Design review of a nanobody against a Xanthomonadaceae integrase DNA-binding domain-containing protein

Target sequence: MLTDTKLRSLKPRASVYRMADCTGLAIEVRPTGSKQWRCRYRFAGKANMAALGEYPSMSLQQARAERDRLRALLKGG

Starting nanobody sequence: EVQLQESGGGLVQAGGSLRLSCAASGRTSSIDDMGWFRQAPGKEREFVAEINWDDGSTYYADSVKGRFTISRDNAKNTVYLQMNSLKPEDTAVYYCAALTVAYGPGLYWGQGTQVTVSS

Predicted starting complex, target first:
Amino acid sequence: MLTDTKLRSLKPRASVYRMADCTGLAIEVRPTGSKQWRCRYRFAGKANMAALGEYPSMSLQQARAERDRLRALLKGG
Amino acid sequence: EVQLQESGGGLVQAGGSLRLSCAASGRTSSIDDMGWFRQAPGKEREFVAEINWDDGSTYYADSVKGRFTISRDNAKNTVYLQMNSLKPEDTAVYYCAALTVAYGPGLYWGQGTQVTVSS
């Protein structure tokens, strides 16, 4: 869904917005231009969302790996 | 790593009250959610209550709504479970849990504290 080319091209808007990758992962773009990985998850039946890390220091590949780790952890627990 | 230490369990009569505490140490700035689970003998562990660490929003199992209250003290990295109107059915080992998401997801459990409600 997302690509590195797309990520680099995302421009800030007047308010925070998100672009989905897949399987609960999205990139959040703030008006300042900062880009933060967000992941939806369920903890004890409640849907939540939290930051995984910041782009580009956390790459797309790393964010997908961290999302997969979170999902495996919650399925095991 | 996050370490969790529960306290406050014990024996209490039906209709009574008890307050559990769970102190977190270690990588506590990474915690996104904390909660309580319980396990009665011969049963599967079940969810009791959860609190989101950022906004303080709470969520409860139907069986405890109106009787139990989860709260936190961020300065002490501690979550509490106030248990009122206790019933024999609340008898279980109560476990504290913490979830971290950012920069290395982790799910951490305490050792548990026994709560026994006598009729």

The site on the target comprised a strand face (Y41, F43, K46, N48 and A50 to L52), a loop at A44 and G45, and a helix bearing E66, R69, L70, L73 and L74. The nanobody's CDR1, CDR2 and framework met the strands and loop, while CDR3 reached across to the helix. Numbering runs sequentially along each chain, without an antibody scheme. None of these nanobodies was made or assayed, so all structures and outcomes are predictions. Each round changed the baseline, meaning the best design up to that point.

Round 1 changed D to E at position 32 and D to S at position 33, in CDR1. D32 had grazed target Y41 and A50, while D33 had hydrogen-bonded to Y41 and N48 and rested on F43. Predicted affinity was essentially unchanged, and the starting design remained the baseline. E32 stayed peripheral and S33 only brushed target F43, suggesting that the lost hydrogen bonds had added little here.

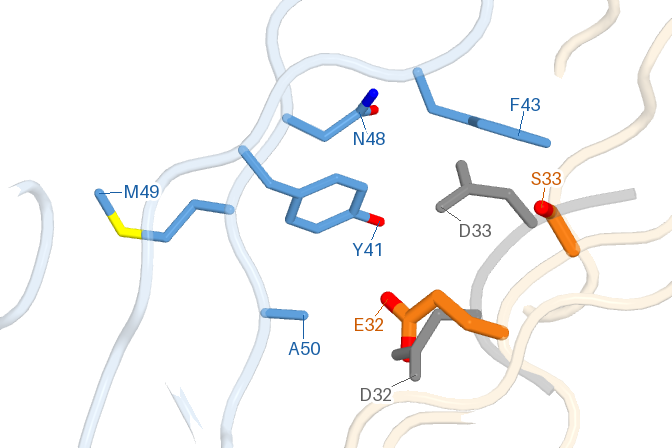
D to E at 32 and D to S at 33, with old side chains gray, new ones orange, and target Y41, F43, N48, M49 and A50 blue. Throughout, dashed lines are the polar contacts of just the one model drawn; a bond that most other predictions lack is treated as absent in the text.

Round 2 paired N to T at position 52 with L to W at position 99. N52 had lightly touched target K46 and N48, and L99 had sat against Y41, F43 and L74. The variant underperformed badly in silico. It had no reliable pose, though tryptophan may have been too bulky for the space between the target's strands and helix.

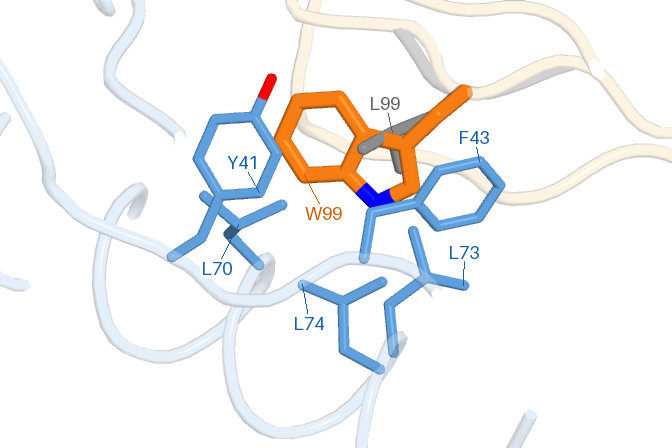
L to W at 99, overlaid on the baseline pose, with target Y41, F43, L70, L73 and L74.

In round 3, the changes were Y to F at position 59 and G to L at position 104. Y59 had lain against target G45 and K46, and the backbone of G104 had hydrogen-bonded to E66. Computed binding went down. Without a trustworthy pose, the missing hydroxyl and the added leucine remained equally possible causes.

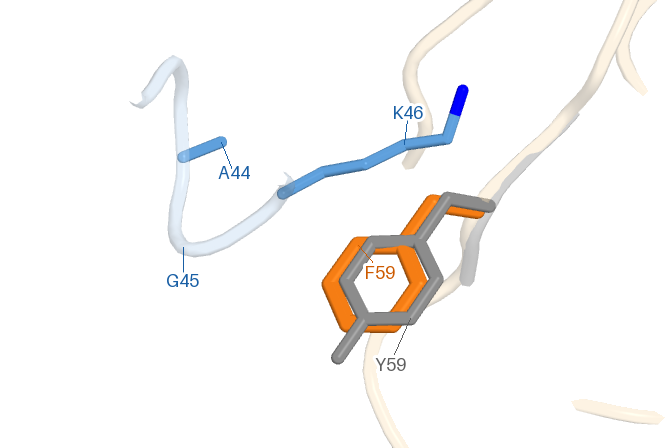
Y to F at 59, beside target A44, G45 and K46.

Round 4 revisited the same residues and their contacts with target G45, K46 and E66, using Y to I at position 59 and G to Y at position 104. Predicted affinity decreased sharply, again with an uncertain pose. Large uncharged side chains at 104 might suit the charged part of the target helix poorly, but both rounds had also removed the binder's Y59.

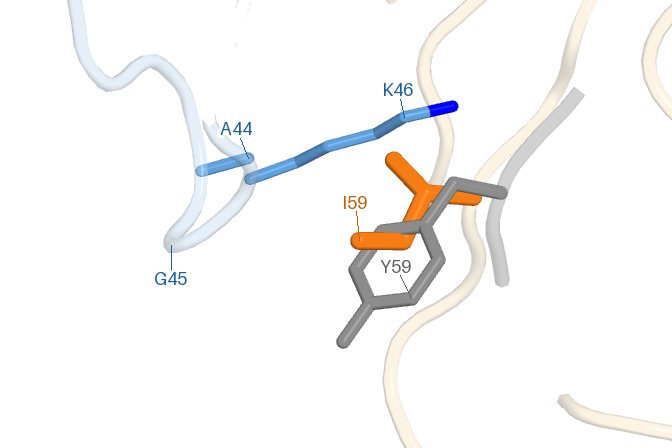
Y to I at 59, beside target A44, G45 and K46.

Round 5 combined D to N at position 33 with G to R at position 104. The aspartate had bonded to target Y41 and N48, and the glycine backbone to E66. This variant outperformed the baseline in silico and replaced it. N33 kept the contacts with target F43 and N48, while R104 lay along R69 despite their like charges. Elsewhere, binder N52 gained a hydrogen bond to target N48, E50 gained one to the A44 backbone, and L99 reached L70. A closer overall fit may explain the gain, which could not be assigned to either change.

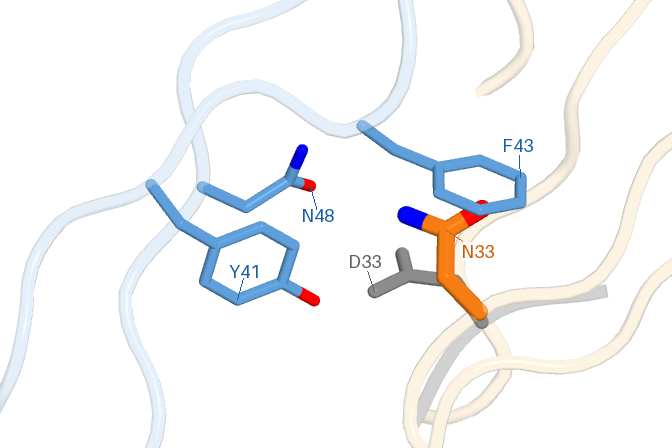
D to N at 33, with target Y41, F43 and N48.

Round 6 tried R to K at position 104 and P to V at position 105. R104 had leaned on target R69, and P105 had nestled against E66, R69 and L70, with a backbone hydrogen bond to R69. Computed binding fell. K104 only skimmed target E66, while V105 kept similar packing but made its backbone bond to E66. Arginine's flat end group or proline's rigidity may have been missed.

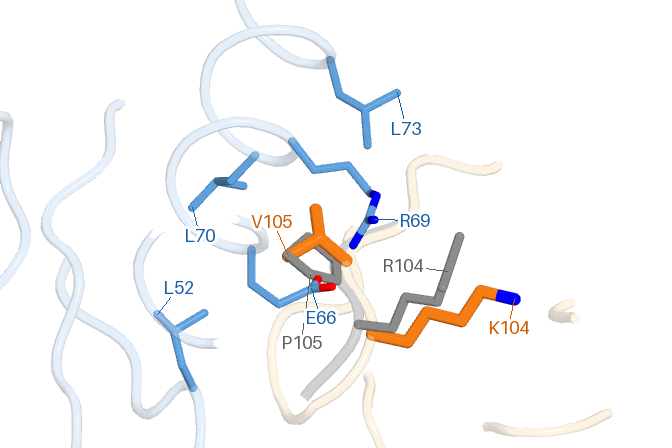
R to K at 104 and P to V at 105, with target L52, E66, R69, L70 and L73.

Round 7 introduced E to P at position 50 and L to M at position 107. E50 had touched target F43 and hydrogen-bonded to the A44 backbone, while L107 had contacted F43 and L73. Predicted affinity increased greatly, making this the new baseline. P50 fitted against target F43 and A44, and M107 kept the leucine's partners. Binder N33 gained a hydrogen bond to target Y41, F47 reached G45, and R104 formed a salt bridge with E66. Replacing a carboxylate with a compact nonpolar ring plausibly eased burial of target F43, although proline was not tested alone.

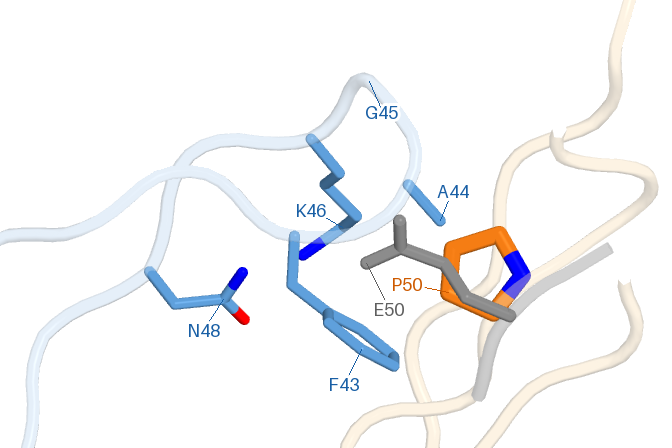
E to P at 50, with target F43, A44, G45, K46 and N48.

For round 8, Y went to D at position 59 and L to I at position 99. Y59 had covered target G45 and K46, and L99 had contacted Y41, F43, L70 and L74. The pair underperformed in silico. I99 retained those partners, but D59 touched only target K46, and the salt bridge from binder R104 disappeared. The shorter aspartate may have covered the loop less well, or isoleucine's branching may have shifted CDR3.

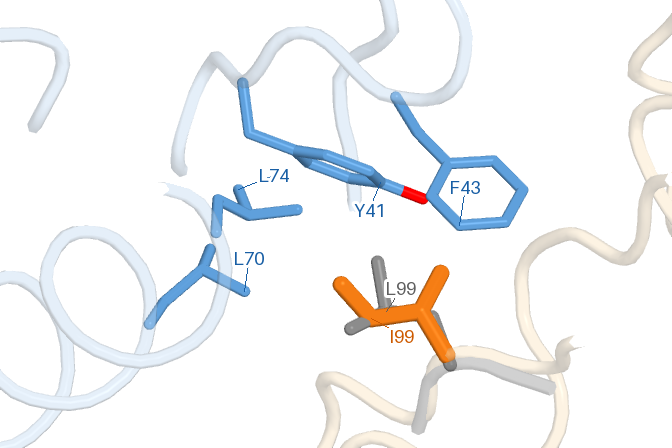
L to I at 99, with target Y41, F43, L70 and L74.

Round 9 made the changes N to T at position 33 and Y to K at position 59. N33 had hydrogen-bonded to target Y41 and N48, and Y59 had rested on G45 and K46. Computed binding went down steeply. T33 lost the N48 bond, and K59 placed a positive charge beside target K46. Binder F47, L99 and M107 also lost contact with target G45, F43 and L73, respectively. Since round 1 had tolerated losing the N48 bond, this wider loosening seemed the likelier explanation.

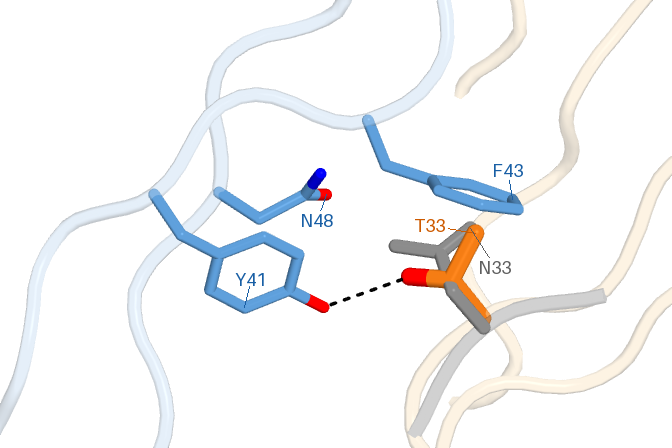
N to T at 33, with target Y41, F43 and N48.

Round 10 brought M to W at position 34 and S to Y at position 57. M34 had scarcely met target F43, while S57 had hydrogen-bonded to K46. A large decrease in predicted affinity followed. W34 remained marginal, Y57 traded the hydrogen bond for packing on target K46, and binder F47 and Y59 both left G45. The tyrosine may have displaced the target loop, or the tryptophan may have strained the nanobody's core.

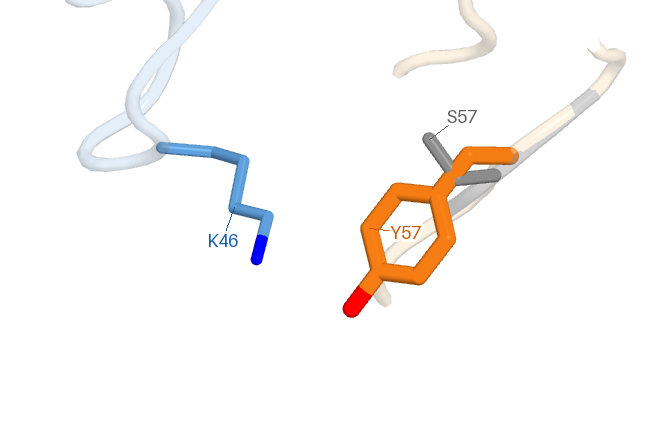
S to Y at 57, beside target K46.

In round 11, P to E at position 50 accompanied L to T at position 99. P50 had contacted target F43 and A44, and L99 had spanned Y41, F43, L70 and L74. The variant heavily underperformed the baseline in silico and could not be docked with confidence. Both changes put polar groups where nonpolar ones had met target F43, a likely cost.

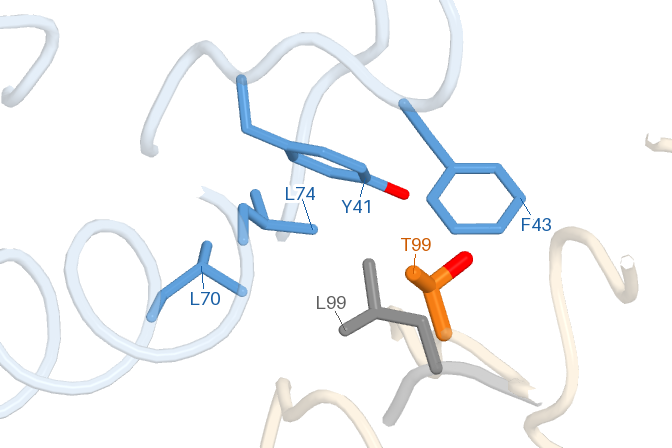
L to T at 99, with target Y41, F43, L70 and L74.

Round 12 tested Y to L at position 59 and R to D at position 104. Y59 had lain on target G45 and K46, while R104 had paired with E66 and leaned on R69. Predicted affinity decreased. L59 kept the tyrosine's partners, but D104 made no lasting contact, and binder V101 and P105 lost target L52 and E66, respectively. Aspartate was probably too short, and of the wrong charge, to engage E66.

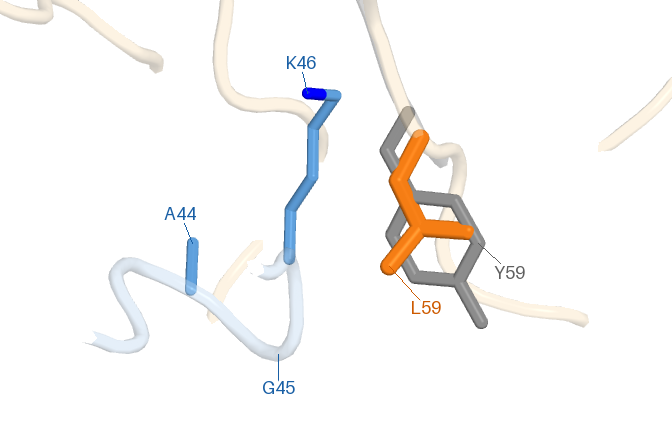
Y to L at 59, beside target A44, G45 and K46.

Round 13 combined D to Y at position 32 with R to D at position 104. D32 by then touched and hydrogen-bonded to target Y41, and R104 held its salt bridge to E66. Computed binding dropped a long way, leaving no dependable pose. The larger loss than in round 12 hinted that a bulky ring at 32 added a penalty of its own.

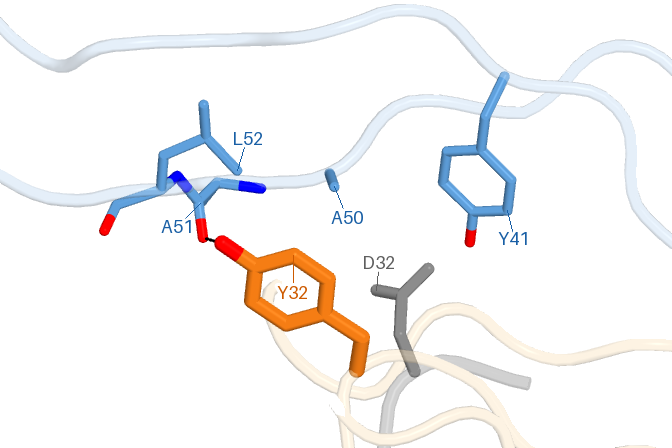
D to Y at 32, with target Y41, A50, A51 and L52.

Round 14 changed D to G at position 32 and P to L at position 105. D32 had bonded to target Y41, and P105 had fitted among L52, E66, R69 and L70. In silico, the variant underperformed by a wide margin. G32 lost steady contact, L105 kept its backbone bond to target R69 but stopped packing against it, and binder F47 and Y59 came away from the target loop. Greater flexibility in both CDRs may have unsettled the pose.

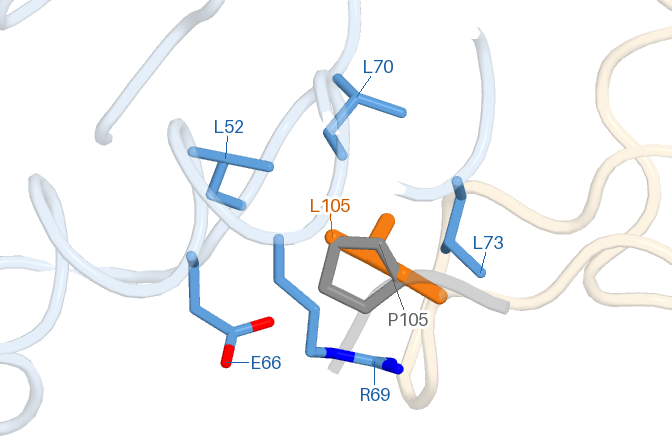
P to L at 105, with target L52, E66, R69, L70 and L73.

Round 15 paired N to D at position 33 with Y to R at position 59. N33 had bonded to target Y41 and N48, and Y59 had covered G45 and K46. Computed binding held about level, and the baseline stayed. D33 kept both bonds, while R59 preserved the packing and added hydrogen bonds to the target backbone at A44 and G45. These may have offset the loss of binder D32's bond to target Y41 and F47's contact with G45.

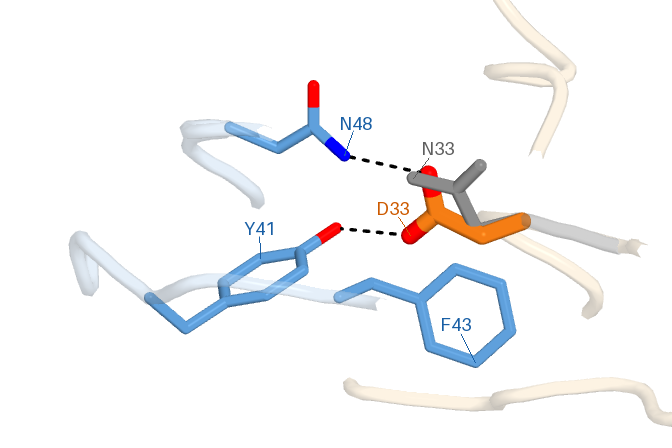
N to D at 33, with target Y41, F43 and N48.

Round 16 tried G to Y at position 106 and M to L at position 107. G106 had just reached target L73, and M107 had rested on F43 and L73. Predicted affinity increased, and both changes were kept. Y106 brushed target R69 and L73, L107 lightly touched F43, L73 and L74, and binder R104 added packing on E66. Binder D32 lost its bond to target Y41, and Y103 lost contact with G53. The contacts did not clearly explain the gain, though replacing glycine may have steadied CDR3.

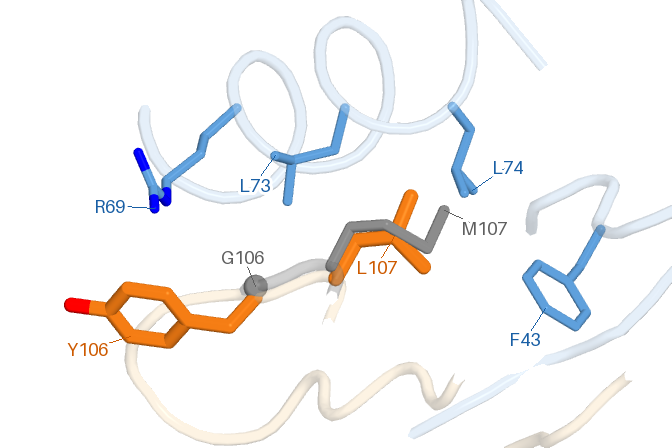
G to Y at 106 and M to L at 107, with target F43, R69, L73 and L74.

The round 16 design was the best overall, with a confidently modelled interface and far higher predicted affinity than the start. It carried D to N at position 33, E to P at position 50, G to R at position 104 and G to Y at position 106, with position 107 back at leucine.

Final nanobody sequence: EVQLQESGGGLVQAGGSLRLSCAASGRTSSIDNMGWFRQAPGKEREFVAPINWDDGSTYYADSVKGRFTISRDNAKNTVYLQMNSLKPEDTAVYYCAALTVAYRPYLYWGQGTQVTVSS

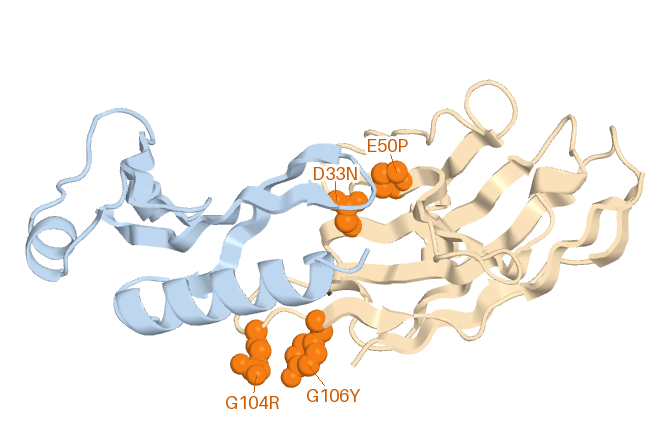
The final complex, with the target pale blue, the nanobody pale orange, and side chains that differ from the start as orange spheres.

Because changes always came in pairs, the preferences at single positions remain inferences. The predictions favored nonpolar cover for target F43 and A44 from binder F37, F47 and P50, with L99 and V101 filling the hydrophobic surface around target Y41 and L70. At the target helix, they favored arginine at binder position 104 to pair with E66, proline at 105, and tyrosine at 106 alongside leucine at 107. Binder Y103 held a backbone hydrogen bond to target L52 in both the starting and final designs.

At the polar rim, the predictions favored asparagine or aspartate at binder position 33 facing target Y41 and N48, an acidic residue at 32, asparagine at 52 and serine at 57. Tyrosine suited position 59 against target G45 and K46, with arginine a possible alternative. They disfavored variants with large aromatics at binder positions 32, 34, 57, 99 or 104, a polar residue at 99, aspartate at 104, or valine or leucine in place of P105.